Side Chains at the Interface of a Minibinder and a HEPN Domain Protein

The surface our binder covers is a mostly helical face of a bacterial HEPN domain-containing protein, where lysines, arginines and acidic side chains surround a small hydrophobic patch. The binder has 64 residues, and every replacement is made in its chain. However plausible they seem, all structures and binding effects here are computed, not measured.

The target sequence: MTNISLAQSYLTKAKKRLKILDVLMSEAAYSDVIREAQEIVEPALKGMLRHVGIEPPHWHDVGGLLLEHRDRFPEPVLAHLEEMAAISTWLRKERELSFSGDLDFIPTAEYTLEDARKAIEGAILSVRLAEAVIPWPER

The starting binder, our first running best: NRIAESDRADARRLIYIFRRTNFAPDKLALLIQIVRSEIEDVQDEEGRRQLEELLRQAEAKQRQ

Predicted starting complex, target first:
Amino acid sequence: MTNISLAQSYLTKAKKRLKILDVLMSEAAYSDVIREAQEIVEPALKGMLRHVGIEPPHWHDVGGLLLEHRDRFPEPVLAHLEEMAAISTWLRKERELSFSGDLDFIPTAEYTLEDARKAIEGAILSVRLAEAVIPWPER
Amino acid sequence: NRIAESDRADARRLIYIFRRTNFAPDKLALLIQIVRSEIEDVQDEEGRRQLEELLRQAEAKQRQ
Repeated sequence: MTNISLAQSYLTKAKKRLKILDVLMSEAAYSDVIREAQEIVEPALKGMLRHVGIEPPHWHDVGGLLLEHRDRFPEPVLAHLEEMAAISTWLRKERELSFSGDLDFIPTAEYTLEDARKAIEGAILSVRLAEAVIPWPER
Repeated sequence: NRIAESDRADARRLIYIFRRTNFAPDKLALLIQIVRSEIEDVQDEEGRRQLEELLRQAEAKQRQ
């Protein structure tokens, strides 16, 4: 597969970023959890697109594109694809509404622990789905 | 180019997280590990320089 190294690069980035969520949760930085979860979901989903031969677009929420090409994904992924697309849209929207366009790092809304848990669960799901699609090398 | 912009955006995000939060020692150590890993992967010179400065600041805070 001509795109496997690019897909693996996306997945590696998403997996590394998952670790930062634990740090942010421990500090009750829930708005930052939302922001960083989006930064995990985006590369995870773009890696899935790369693996099935679709060049990811420049925009941040590619969940709809995954749904459009659902016929390219295996059954375990298909069972969660609509959920994953909804999560991707929610995180992108919350990032846009919660942070100034001029100052991406200043939160403008308060989030709850429940919001942060939902975001973390979404980020974990995105990495799990990407791992199911993208073969990892070494055997 | 896109790689340079992506590397610089990643560096800015980690710097932002470091400056916004007051870390318990074990979480600061985890952040330091994450920053070191990113330095190994970064290709952009400016992005690397920013991460190396962040690492120096984080390690200094760890020793306070």

1. Relative to the running best, is the variant with F23H and I34V a tighter or a looser binder? Neither; predicted affinity is about the same. The binder's loop residue Phe23 originally rests on target Val23, and Ile34 in helix 2 on target Lys19 and Ile20. The variant cannot be placed reliably, so its contacts are unknown, and neither replacement is kept.

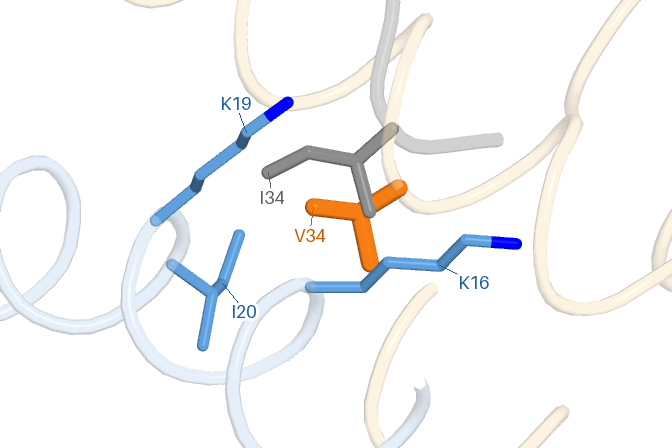
I34V beside target Lys16, Lys19 and Ile20, with the old side chain gray, the new one orange and target residues blue. These views use one predicted model apiece and draw its polar contacts as dashes; some don't hold up in repeat predictions, and the text doesn't count them.

2. What would you expect R20E with L30Y to do to binding, if anything? The prediction is that they weaken it. Arg20 in binder helix 1 forms a salt bridge with target Asp32, while Leu30 in helix 2 touches target Val23. Glutamate could repel that aspartate, but with two replacements and an uncertain binding geometry, we cannot assign blame.

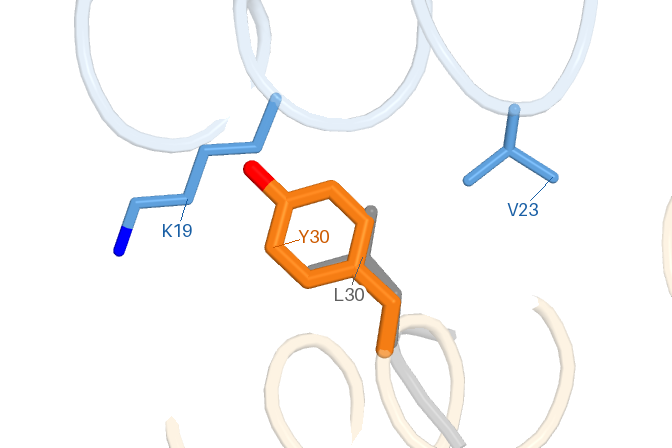
L30Y with target Lys19 and Val23.

3. If you tried N22S, what outcome would you anticipate? Essentially no change in predicted binding. Asparagine and serine at this binder loop position both merely graze target Glu27, so there seems little to gain or lose. The start remains the running best.

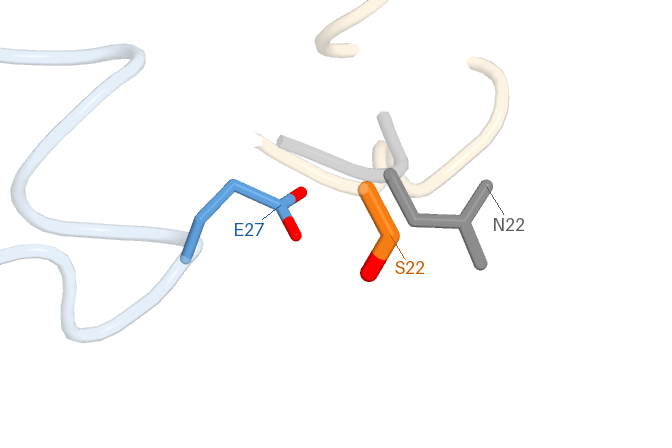
N22S near target Glu27.

4. After R2W, how well does this binder bind? Far better than before, by prediction. Arg2 in binder helix 1 lies against target His58 and hydrogen-bonds to it; tryptophan settles instead on target Tyr10 and Lys13, where its broad ring plausibly buries more nonpolar surface. Nearby, binder Ser6 gains a hydrogen bond to target Arg17, and binder Asp7 a salt bridge to target Lys13. R2W is carried forward.

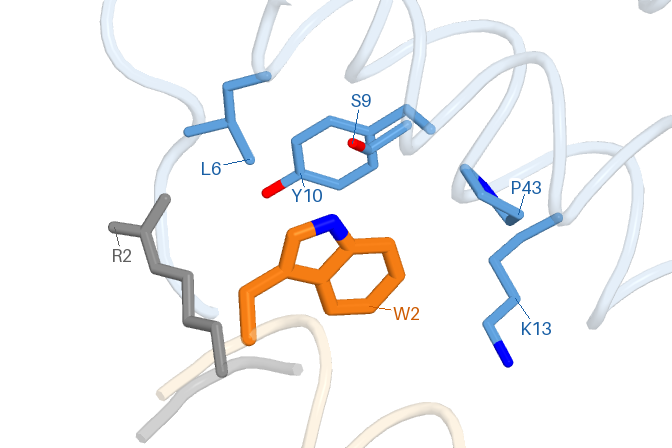
R2W, with the old binder laid onto the new pose, among target Leu6, Ser9, Tyr10, Lys13 and Pro43.

5. Would E38F be a step backward or forward? Backward; predicted binding worsens. Glu38 in binder helix 2 gives up a salt bridge with target Lys13, and phenylalanine lies against target Lys16 and Ile20. The backbone of binder Ala24 also loses its hydrogen bond to target Glu27. In this setting, the new packing apparently fails to repay those losses.

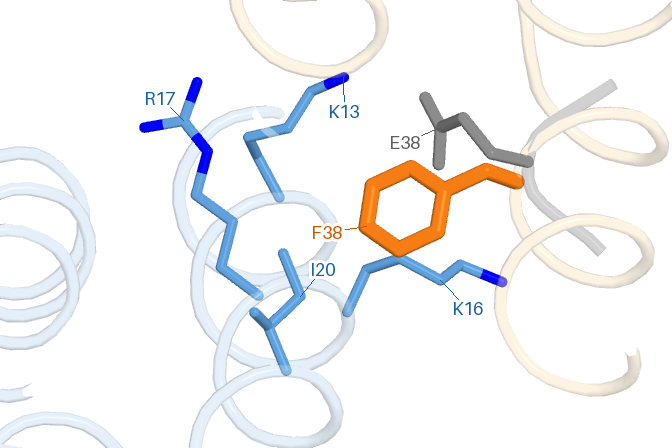
E38F with target Lys13, Lys16, Arg17 and Ile20.

6. Relative to the running best, does I34V alone make a tighter or a looser binder? Much looser, as modelled. Binder Ile34 reaches target Lys19 and Ile20, whereas valine, one carbon smaller, reaches only the isoleucine. That reach seems to matter here, although the first variant, with histidine at 23 and no tryptophan at 2, shows no such penalty.

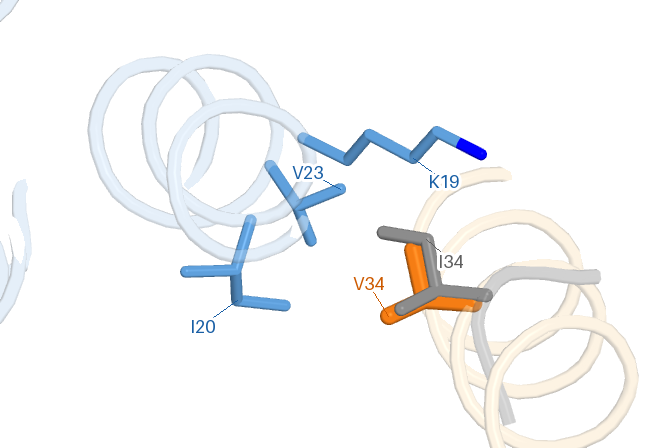
I34V facing target Lys19, Ile20 and Val23.

7. What would you expect K27Q to do to the strength of binding? It is predicted to weaken it greatly. Lys27 in binder helix 2 leans on target Ser26 and Glu27; glutamine keeps both contacts and adds a hydrogen bond to the serine. Losing a positive charge near acidic side chains may be the cost, as may the lost hydrogen bond between binder Ser6 and target Arg17.

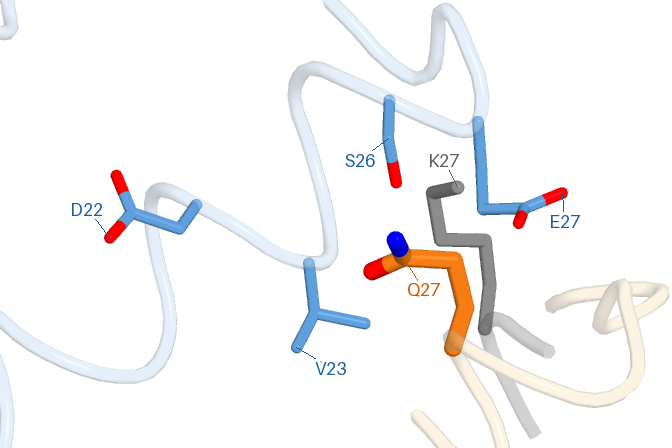
K27Q beside target Asp22, Val23, Ser26 and Glu27.

8. If you tried F23L with V42A, what would you anticipate? A large decline in computed binding. Binder Leu23 touches target Val23 and Glu27 just as phenylalanine does, and binder loop position 42 makes no lasting contact either way. Other contacts shift, with binder Glu38 losing its salt bridge to target Lys13, but neither replacement can be singled out.

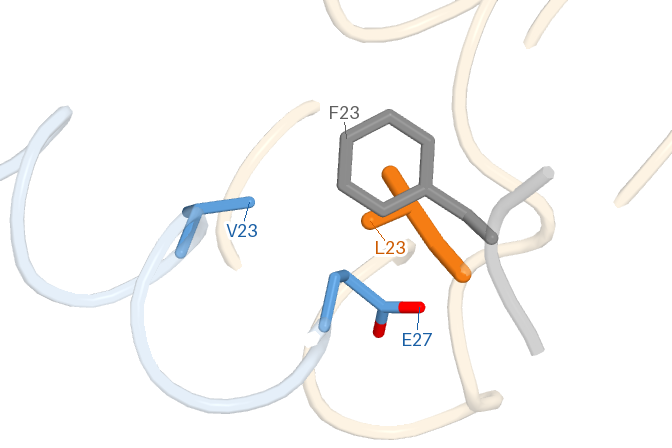
F23L against target Val23 and Glu27.

9. After T21F and K27M, how well does the binder bind? Less well, the prediction says. In the binder's loop, Thr21 touches target Glu27, and phenylalanine extends that contact to target Ala29. Binder Met27 keeps target Ser26 but lets go of Glu27. Like glutamine, methionine removes the lysine's charge, a possible common cause that this pair cannot establish.

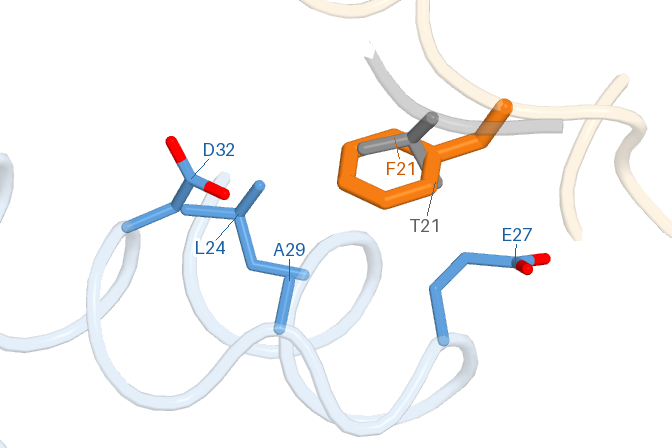
T21F with target Leu24, Glu27, Ala29 and Asp32.

10. Would A9S be a step backward or forward? A long step backward in predicted binding. Neither alanine nor serine at this site in binder helix 1 touches the target steadily. Elsewhere, binder Arg13 gains a salt bridge to target Glu39, while binder Glu38 loses its own to target Lys13. Serine generally favors helices less than alanine, but the contacts do not explain so large a drop.

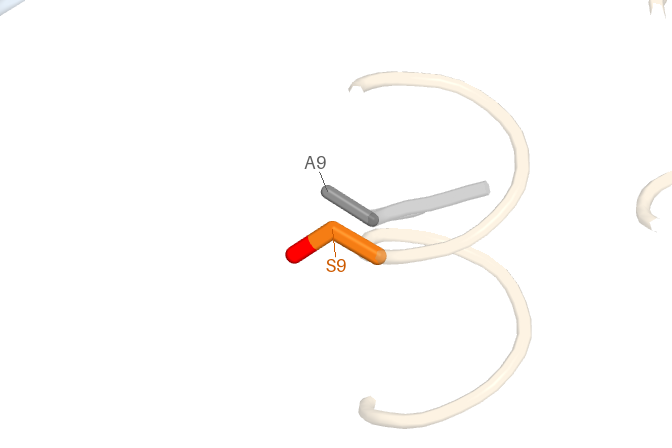
A9S, with no target residue close enough to be drawn.

11. Is the variant with W2S and L30Y tighter or looser than the running best? Far looser, by computation. Binder Ser2 has no stable contact where tryptophan covers target Tyr10 and Lys13, while binder Tyr30 still meets target Val23 as leucine does. The missing tryptophan ring is the natural suspect, though the tyrosine may contribute.

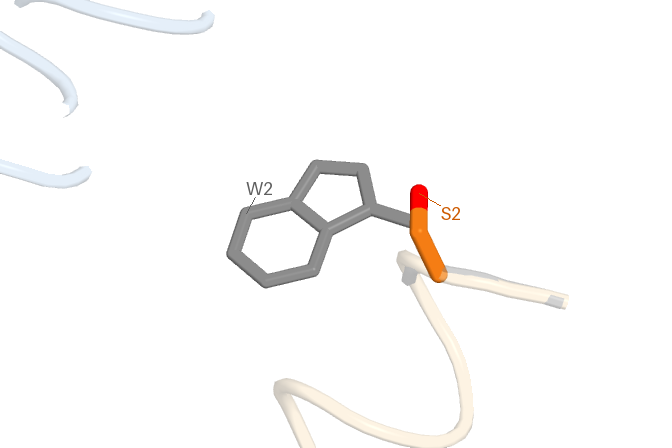
W2S, with the old binder laid onto the new pose and no target residue near enough to draw.

12. What would you expect T21F with E38F to do to binding? They are predicted to strengthen it. Binder Phe21 adds target Ala29 to threonine's contact with Glu27. Binder Phe38 trades the salt bridge to target Lys13 for packing against Lys16, Arg17 and Ile20, and binder Ser37 gains a backbone hydrogen bond with target Lys16. Since E38F alone loses ground, Phe21 appears to help in its company. Both are carried forward.

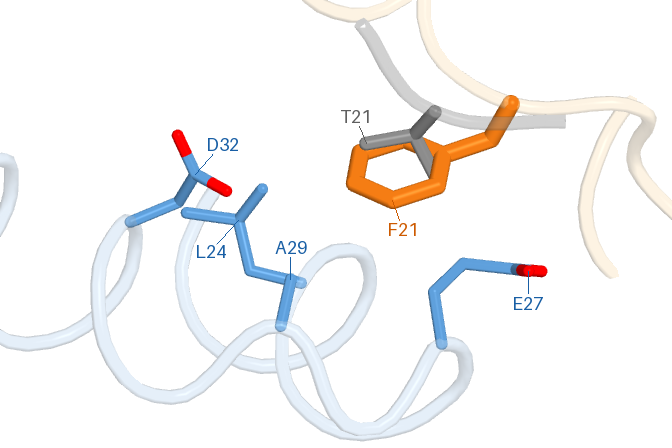
T21F beside target Leu24, Glu27, Ala29 and Asp32.

13. If you tried D7N with L14F, both in helix 1, what would you anticipate? A decline in modelled binding. At binder position 7, a salt bridge to target Lys13 becomes a hydrogen bond. Binder Phe14 touches target Ile20 as leucine does, but binder Phe38 loses its hold there. Weaker charge pairing or competition between the rings could each be responsible.

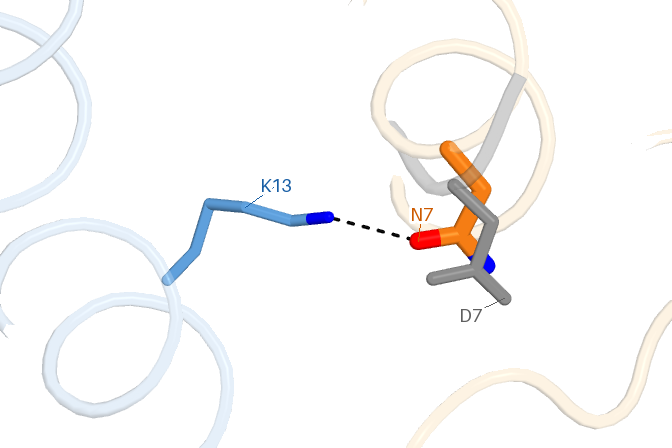
D7N next to target Lys13.

14. After A9S and F23L together, how well does the binder bind? Better than before, by prediction, and both are carried forward. Binder Ser9 just brushes target Glu39, where alanine has no steady contact, and binder Leu23 keeps phenylalanine's contacts with target Val23 and Glu27. This hardly explains the gain. Each replacement appears in a much poorer variant above, so their effects seem to depend on the surrounding sequence.

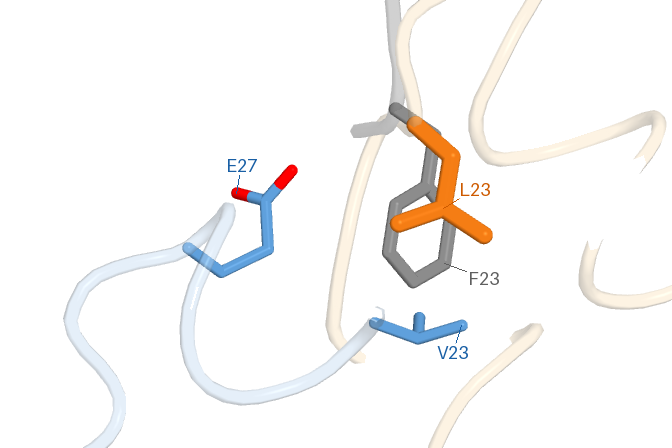
F23L with target Val23 and Glu27.

15. Would W2R with R13L be a step backward or forward? Backward; computed binding worsens. Binder position 2 leaves target Ser9, Tyr10 and Lys13 and puts a positive charge near target Arg50. Binder Leu13 touches target Ile20 and Glu36 and escapes arginine's like-charge encounter with target Arg17, but forfeits the salt bridge to Glu36. The combined losses plausibly outweigh that relief.

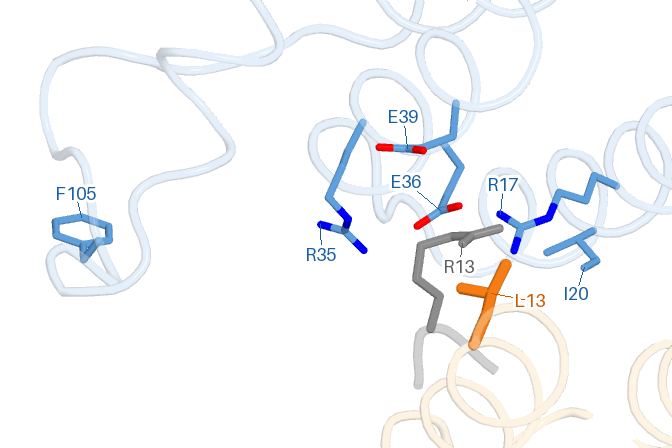
R13L among target Arg17, Ile20, Arg35, Glu36, Glu39 and Phe105.

16. Relative to the running best, is the variant with D10L and F21Y tighter or looser? Looser, as predicted. Asp10 in binder helix 1 forms salt bridges with target Lys13 and Arg17, whereas leucine only rests against the arginine. Binder Tyr21 retains phenylalanine's contacts and adds a hydrogen bond to target Asp32. The lost charge pairing is the likelier cause, though it is not tested alone.

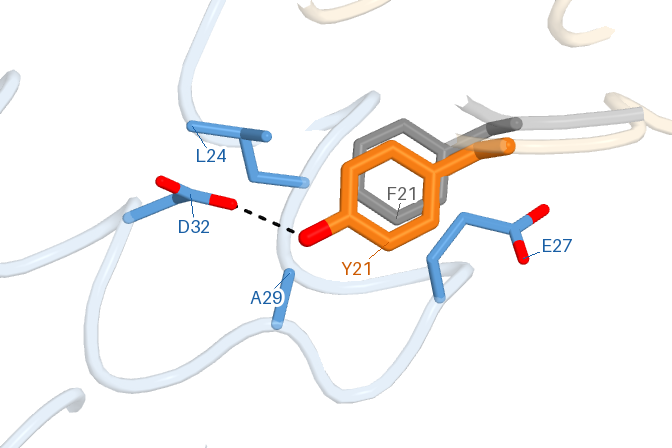
F21Y with target Leu24, Glu27, Ala29 and Asp32.

17. What would you expect S37D with G47A to do to binding, if anything? Next to nothing, by prediction. Asp37 in binder helix 2 keeps serine's backbone hydrogen bond with target Lys16 and adds a salt bridge to target Lys19. Position 47 in binder helix 3 has no lasting contact before or after. An exposed salt bridge may barely repay the cost of displacing water, and the running best stands.

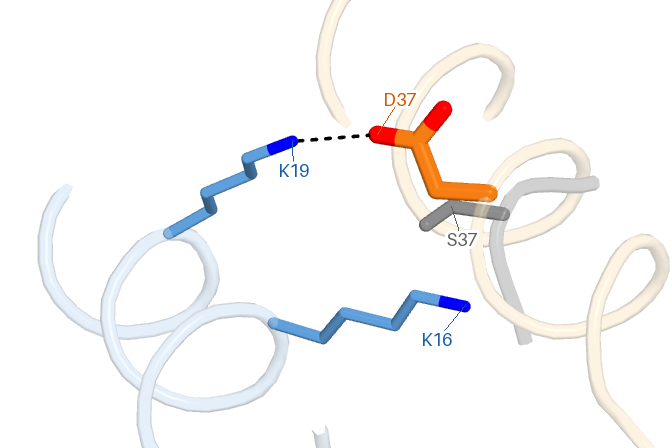
S37D near target Lys16 and Lys19.

The best design overall is variant 14, which carries R2W, A9S, T21F, F23L and E38F and is predicted to bind far better than the start.

Its sequence: NWIAESDRSDARRLIYIFRRFNLAPDKLALLIQIVRSFIEDVQDEEGRRQLEELLRQAEAKQRQ

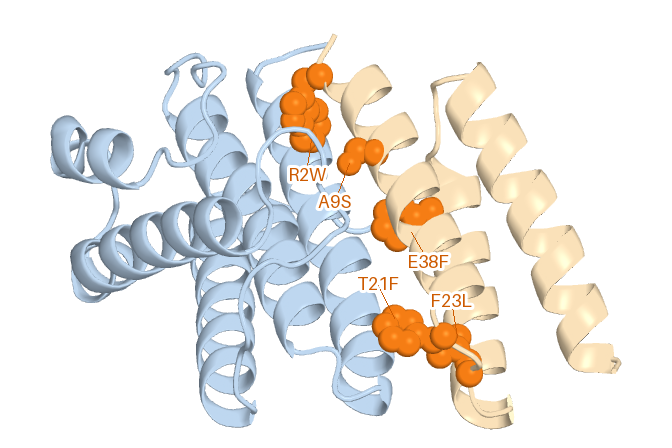
The whole final complex, with the target pale blue, the binder pale orange and side chains that differ from the start as orange spheres.

So what does this target want from a binder? The predictions most clearly favor tryptophan at binder position 2, lying across target Ser9, Tyr10 and Lys13. They also favor nonpolar cover for the patch at target Ile20, Val23 and Leu24, supplied by binder Leu14, Ile17, Leu23, Leu30, Ile34 and Phe38, with binder Phe21 reaching on to target Ala29. The binder's Phe21 and Phe38 earn their places as a pair, as do its Ser9 and Leu23, so none should be assumed to help separately.

Around that patch, the predictions favor complementary charges: binder Asp7 and Asp10 toward the target's Lys13 and Arg17 region, binder Asp41 toward target Lys16, binder Arg13 and Arg20 toward target Glu36 and Asp32, and lysine at binder position 27. Of these, only the lysine is tested alone, and Asp41 is never varied. The predictions argue against giving up the tryptophan, shortening binder Ile34 or neutralizing binder Lys27, and against trusting an extra hydrogen bond or salt bridge without asking what the rest of the interface loses.